Researcher: The target is a nonstructural protein from Microviridae sp., and the binder is a 93-residue minibinder.

Target sequence: MQKSVYAVYDCKAQIFGNPFFALNDGVALRDFSTAATDPASTISQHPVDFSLFKIGMYDDFKGQLMPLEANINLGLASQFTQGELNVS

Starting binder: MSFEELIEEELDAERRKFAERDNEDVVEVFIEFLRERARKAVEAGDEGAFEELLERQLADLERAQRRHPSPTLRLYIRILRELLELIRRYRRQ

In silico complex, binder last:
Amino acid sequence: MQKSVYAVYDCKAQIFGNPFFALNDGVALRDFSTAATDPASTISQHPVDFSLFKIGMYDDFKGQLMPLEANINLGLASQFTQGELNVS
Amino acid sequence: MSFEELIEEELDAERRKFAERDNEDVVEVFIEFLRERARKAVEAGDEGAFEELLERQLADLERAQRRHPSPTLRLYIRILRELLELIRRYRRQ
């Protein structure tokens, strides 16, 4: 079975964070969007600097990690920031 | 037609364009975020805040697309441009 591999890129530090698995691209992006709004996360403090990338596949039958031909930018943290809307 | 109904219809149309396509999952995540922000702007009586949010997001995404181009970012940019055009036409009526 193949699993998708993701990592968050910090464009200021020019480095990818630790890779992680997710069920699919939508789950990975939803989790990323949650971090973008979590004030405890570094991502939410500098949302224009962090993007979610799909970087590879993992085959758990062969034990093989397979990079994509090119990393795929799935989204930017600032596209999920809440803004200041007064709802009360 | 109300502002919220206008945005809902456009977002539903965008979702239908990508049903059963490679980018469907990620487009759905962004569409649901935009739907919620539009709803909150209507509840607050501040539809201009939603327009300003979209303009900021579009500028950020255009910069990100220049740094690391992707088909997915291009789809987000197109959605935002179509929404902003729709909102501007609505306000002229």
């Amino acid at each position: 079975m193949q699993k998708s591999v993701y990592a968050v890129y910090d464009c200021k530090a020019q480095i990818f964070g630790n890779p992680f698995f997710a069920l699919n691209d939508g789950v990975a992006l939803r989790d990323f969007s949650t971090a973008a709004t979590d004030p405890a996360s570094t991502i939410s403090q500098h949302p224009v600097d962090f993007s979610l990338f799909k970087i590879g596949m993992y085959d758990d039958f062969k034990g093989q990690l397979m990079p994509l031909e090119a990393n795929i930018n799935l989204g930017l943290a600032s596209q999920f920031t809440q803004g200041e809307l007064n709802v009360s | 037609m109300s502002f919220e109904e206008l945005i809902e219809e456009e977002l539903d149309a965008e979702r239908r364009k990508f049903a059963e396509r490679d980018n469907e999952d990620v487009v759905e995540v962004f569409i649901e975020f935009l739907r919620e922000r539009a709803r909150k702007a209507v509840e607050a009586g501040d539809e201009g805040a939603f327009e300003e949010l979209l303009e900021r997001q579009l500028a950020d995404l255009e910069r990100a697309q220049r740094r690391h181009p992707s088909p997915t970012l291009r789809l987000y940019i197109r959605i935002l441009r179509e929404l902003l055009e729709l909102i501007r036409r609505y306000r002229r009526q």

Where does the binder sit?

Modeller: It lies across the target's strand from Ile72 to Leu76, the following helix bearing Ser78, Gln79 and Phe80, and another helix bearing Gly26 and Leu29. All structures and outcomes here are computed, with no experiment to confirm them.

Researcher: Is the D46N mutant a stronger binder?

Modeller: No, it is predicted to bind about as well. The binder's Asp46 sits in a loop with no lasting hold on the target, and Asn only grazes target Leu85 and Ser88. The starting design stays.

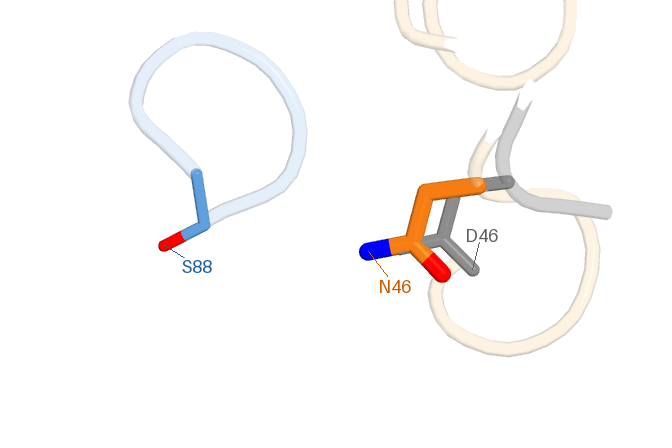
D46N near target Ser88, with the old side chain gray, the new one orange and target residues blue. Dashes in these pictures mark polar contacts in a single prediction; only those that persist from model to model count as bonds in the text.

Researcher: Characterise the binding outcome of Y76R.

Modeller: Predicted binding is greatly impaired. Tyr76, in the binder's fourth helix, hydrogen-bonds to the backbone of target Leu74 and rests against Leu74 and Gln79. With Arg, the binder cannot be placed reliably. A flexible, charged chain probably cannot replace a ring that both packs and positions a hydroxyl. Tyr stays.

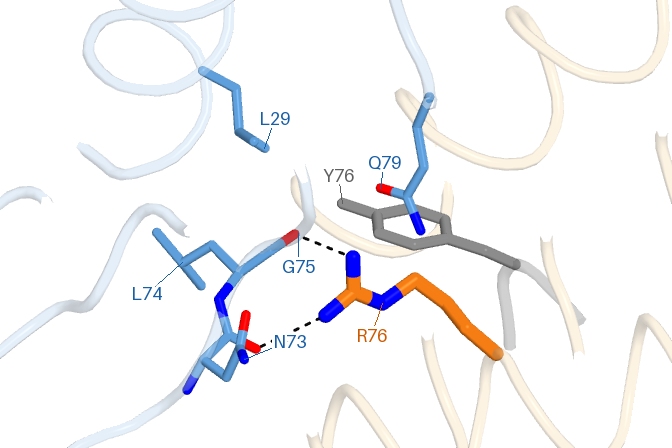
Y76R with target Leu29, Asn73, Leu74, Gly75 and Gln79.

Researcher: Would you expect S70N to destabilise the complex?

Modeller: Yes, it is likely destabilised. The binder's loop residue Ser70 hydrogen-bonds to the backbone of target Asn73. The replacement still touches Asn73 but loses the bond, while binder Ala64 and His68 part from target Leu76 and Phe53. A short hydroxyl seems to fit best against the strand, so Ser stays.

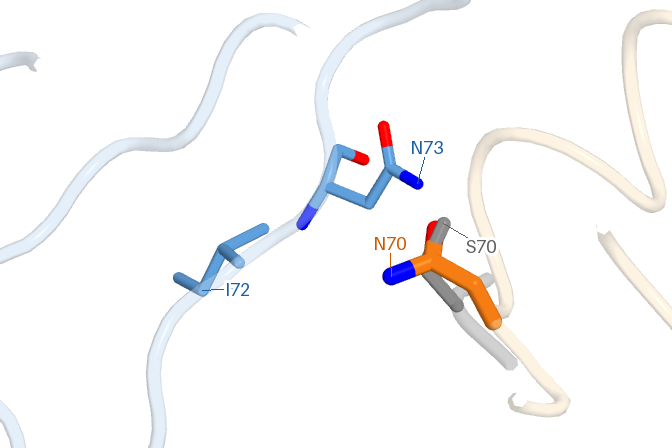
S70N beside target Ile72 and Asn73.

Researcher: Judge the L61Y mutant: does binding drop?

Modeller: Yes, predicted binding drops sharply. Leu61, in the binder's third helix, leans on target Gln79. Tyr also reaches target Gly75 and Leu76, but binder Val29 and Phe30 lose target Phe80, and binder Tyr76 loses Gln79. The larger ring may wedge its neighbours away. Leu stays.

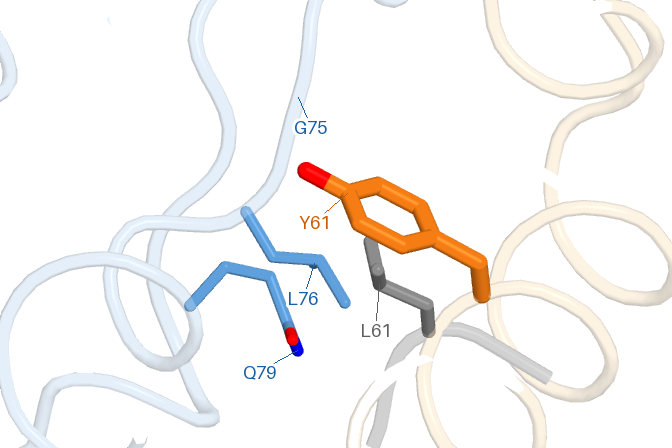
L61Y with target Gly75, Leu76 and Gln79.

Researcher: Is F30Q likely to strengthen binding?

Modeller: No, it is predicted to weaken it greatly. Phe30, in the binder's second helix, nestles against target Gln79 and Phe80, whereas Gln makes no persistent contact. This patch appears to need a broad nonpolar surface, and Phe stays.

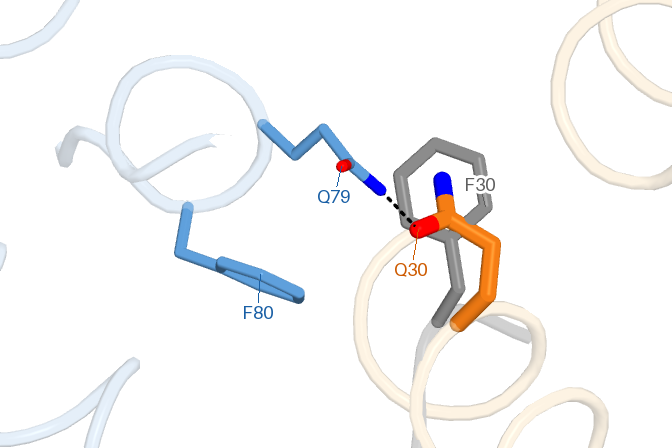
F30Q beside target Gln79 and Phe80.

Researcher: Does F33K make a stronger binder?

Modeller: Yes, it is predicted to be stronger. Like Phe, Lys at this second-helix position lies against target Phe80. Binder Val29 loses that ring, but binder Arg37 gains hydrogen bonds to the backbone of target Phe80 and Thr81, and binder Gln57 gains one to the Thr81 backbone. A slimmer chain may let polar groups approach. This becomes the best design so far.

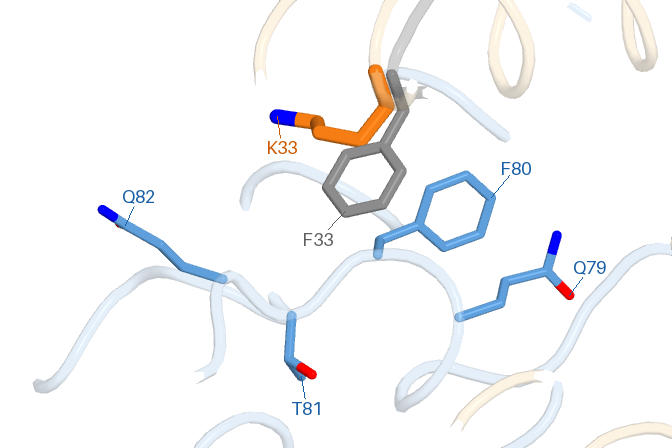
F33K with target Gln79, Phe80, Thr81 and Gln82.

Researcher: How would you characterise binding with V29T?

Modeller: It is impaired in the prediction. Val29, in the binder's second helix, touches target Gly26, Leu29 and Arg30, and Thr keeps only Leu29. The two are similar in shape, so trading a methyl for a hydroxyl is the likely cost. Val stays.

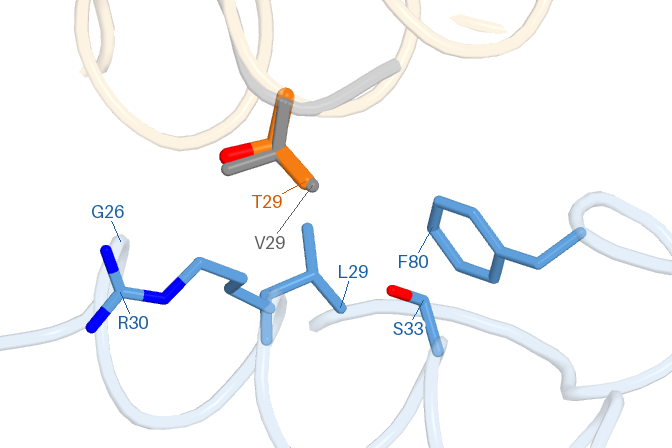
V29T among target Gly26, Leu29, Arg30, Ser33 and Phe80.

Researcher: Would you expect Q57F to destabilise the complex?

Modeller: Yes, I would expect it to. From the binder's third helix, Gln57 hydrogen-bonds to the backbone of target Gln79 and Thr81. Phe rests on target Ser78 and Gln79 but cannot make those bonds, and binder Phe30 loses target Phe80. The exposed backbone apparently wants a polar partner, so Gln stays.

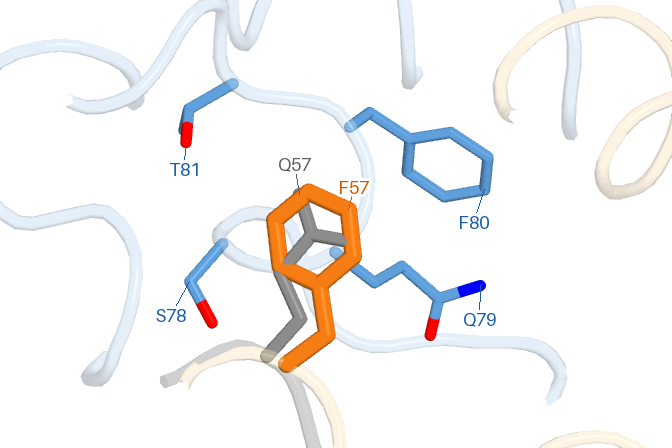
Q57F with target Ser78, Gln79, Phe80 and Thr81.

Researcher: Judge R37D: does binding drop?

Modeller: No, predicted binding climbs. Arg37, in the binder's second helix, bonds to the backbone of target Phe80 and Thr81 and touches Gln82. Asp gives those up and meets target Leu85. Meanwhile binder Lys33 bonds to the Thr81 backbone, and binder Val29 regains Phe80. Perhaps Arg was competing with the similarly charged Lys33 for that backbone. The best design so far now carries F33K and R37D.

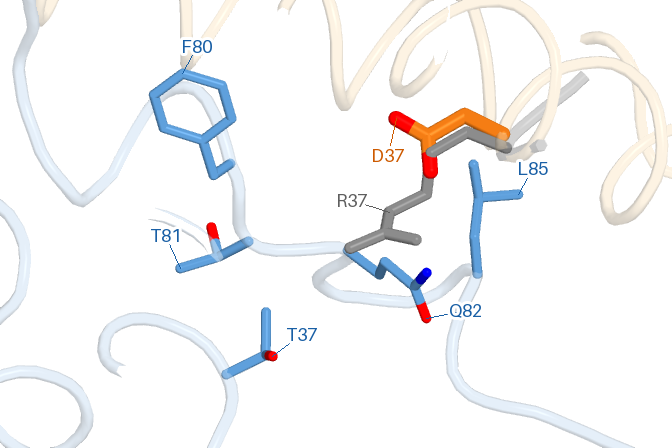
R37D with target Phe80, Thr81, Gln82 and Leu85.

Researcher: Is D60Q likely to strengthen binding?

Modeller: No, it probably weakens it a great deal. Asp60, in the binder's third helix, hydrogen-bonds to target Ser78, and so does Gln. Binder Ala44 and Asp46 pick up the target's tail, while binder Asp25, Val29 and Phe30 each lose some contact. Since the bond survives, the lost charge or added length may be responsible. Asp stays.

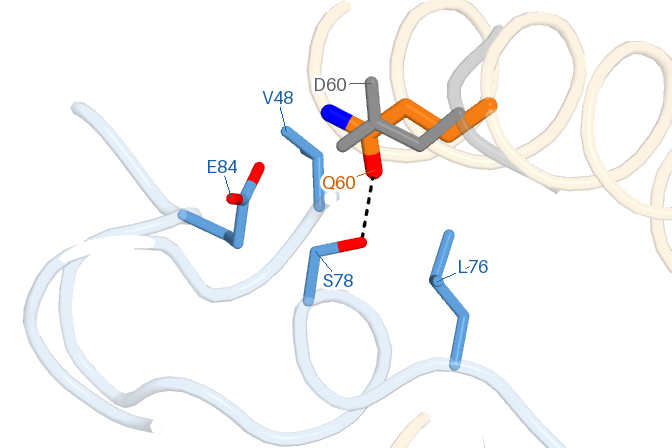
D60Q with target Val48, Leu76, Ser78 and Glu84.

Researcher: Is the K33R mutant a stronger binder?

Modeller: No, its modelled binding is about the same. The binder's Lys33 bonds to the backbone of target Gln79 and Thr81, whereas Arg bonds to that of Phe80, and both lie along the Phe80 side chain. Binder Gln57 loses its Thr81 bond, and binder Arg67 reaches target Cys11. Either long, positive chain seems to serve. Lys stays.

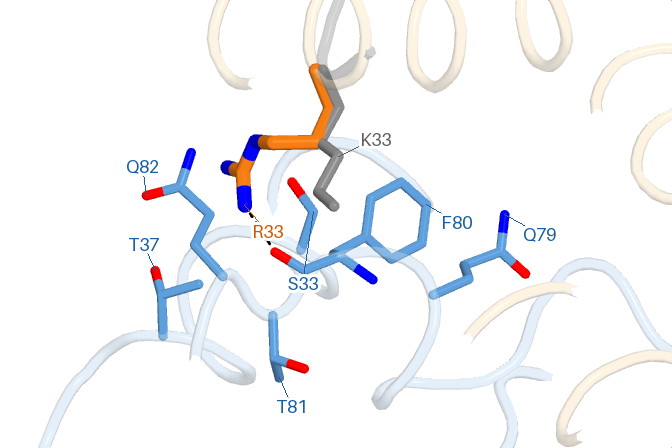
K33R with target Gln79, Phe80, Thr81 and Gln82.

Researcher: Characterise the outcome of D37F.

Modeller: Predicted binding is essentially unchanged. The binder's Asp37 touches only target Leu85, while Phe also covers Phe80, Thr81 and Gln82. However, binder Val29 loses Phe80 and binder Lys33 loses its Thr81 bond. Since Phe does as well as Asp, the earlier gain probably owes more to removing Arg than to adding negative charge. Asp stays.

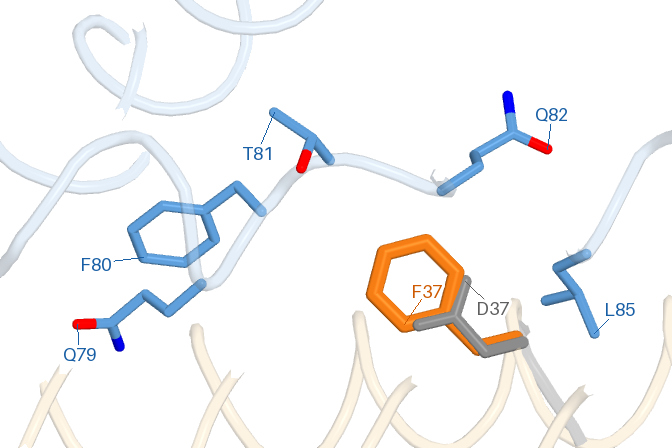
D37F with target Phe80, Thr81, Gln82 and Leu85.

Researcher: Would you expect T72P to destabilise the complex?

Modeller: No, the complex is likely stabilised. Thr72, early in the binder's fourth helix, touches target Leu74, and Pro touches Ile72 as well. Binder His68 leaves target Tyr9 and hydrogen-bonds to the Asn71 backbone. Proline is often comfortable at the start of a helix, and its nonpolar ring plausibly suits these strand side chains. T72P joins the best design so far.

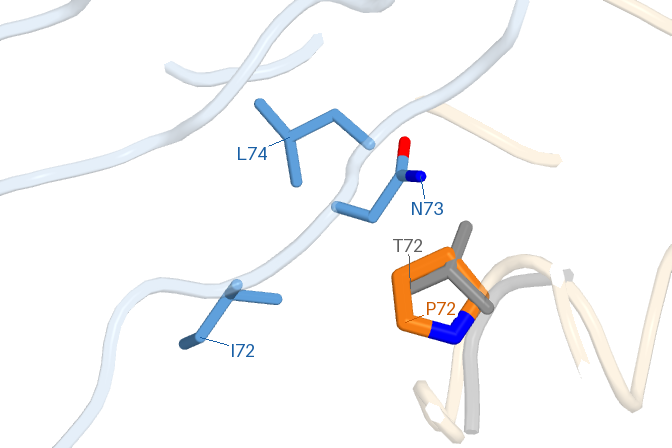
T72P beside target Ile72, Asn73 and Leu74.

Researcher: Judge D46N on this background: does binding drop?

Modeller: No, it holds steady in the prediction. The binder's Asp46 still has no regular partner, and Asn merely brushes target Leu85. This loop position seems peripheral, and Asp stays.

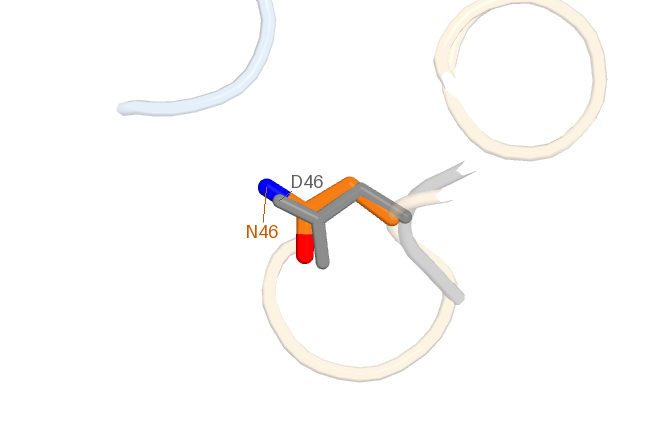
D46N, with no target residue near enough to be drawn.

Researcher: Is L73I likely to strengthen binding?

Modeller: No, it is probably neutral. Leu and Ile at this position in the binder's fourth helix both rest against target Asn73. They match in size and nonpolar character, and the different branching seems not to matter. Leu stays.

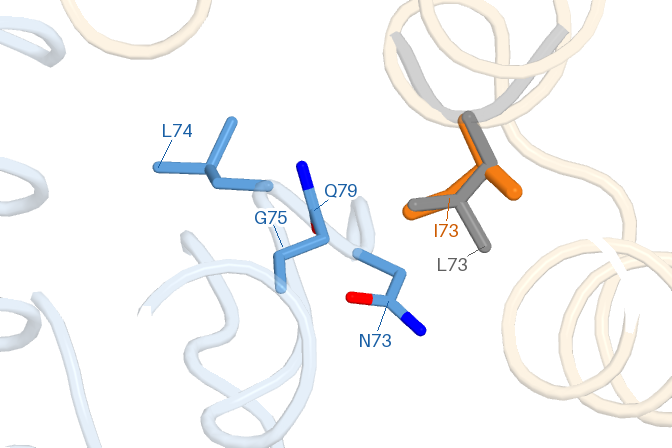
L73I with target Asn73, Leu74, Gly75 and Gln79.

Researcher: Is the D60E mutant a stronger binder?

Modeller: No, it is expected to bind about as well. Glu keeps the hydrogen bond from binder position 60 to target Ser78, although binder Asp37 loses target Leu85, and binder Leu53 loses Gln82 and Leu85. Glu is about as long as Gln, so the cost of D60Q probably comes from losing the negative charge. Asp stays.

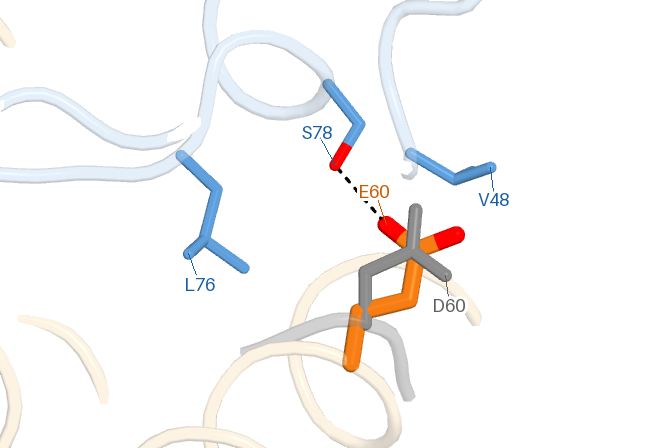
D60E with target Val48, Leu76 and Ser78.

Researcher: Which design is best overall?

Modeller: The one carrying F33K, R37D and T72P. It is predicted to bind far better than the starting design, with a confidently modelled interface.

Final binder: MSFEELIEEELDAERRKFAERDNEDVVEVFIEKLREDARKAVEAGDEGAFEELLERQLADLERAQRRHPSPPLRLYIRILRELLELIRRYRRQ

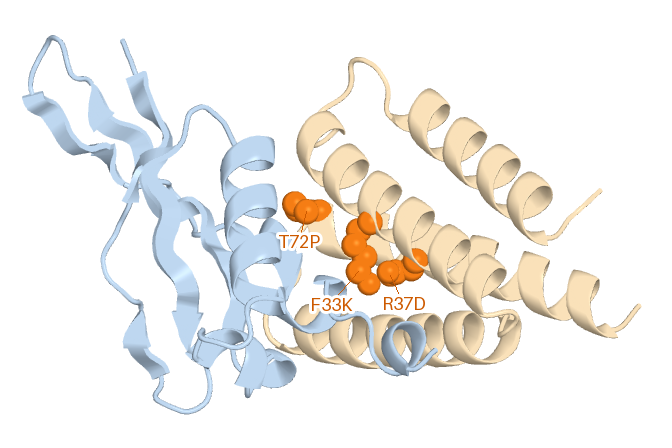
The final complex, with the target pale blue, the binder pale orange and the side chains that differ from the start as orange spheres.

Researcher: What does this target want from a binder?

Modeller: The predictions favor nonpolar packing combined with hydrogen bonds to exposed target backbone. Along the target's strand, they favor the binder's aromatic Tyr76, a small hydroxyl at 70, Pro at 72, and Leu or Ile at 73. Around target Leu29, Gln79 and Phe80, they favor the binder's nonpolar Val29, Phe30 and Leu61. For the target backbone from Gln79 to Thr81, they favor Gln at binder position 57 and Lys or Arg at 33. Opposite target Ser78, binder position 60 does best with an acid.

Binder position 37 accepts Asp or Phe, and 46 accepts Asp or Asn. The predictions argue against polar replacements at binder positions 29 and 30, bulky rings at 57 and 61, a neutral amide at 60, Asn at 70, Arg at 76, and Arg at 37 alongside Lys33.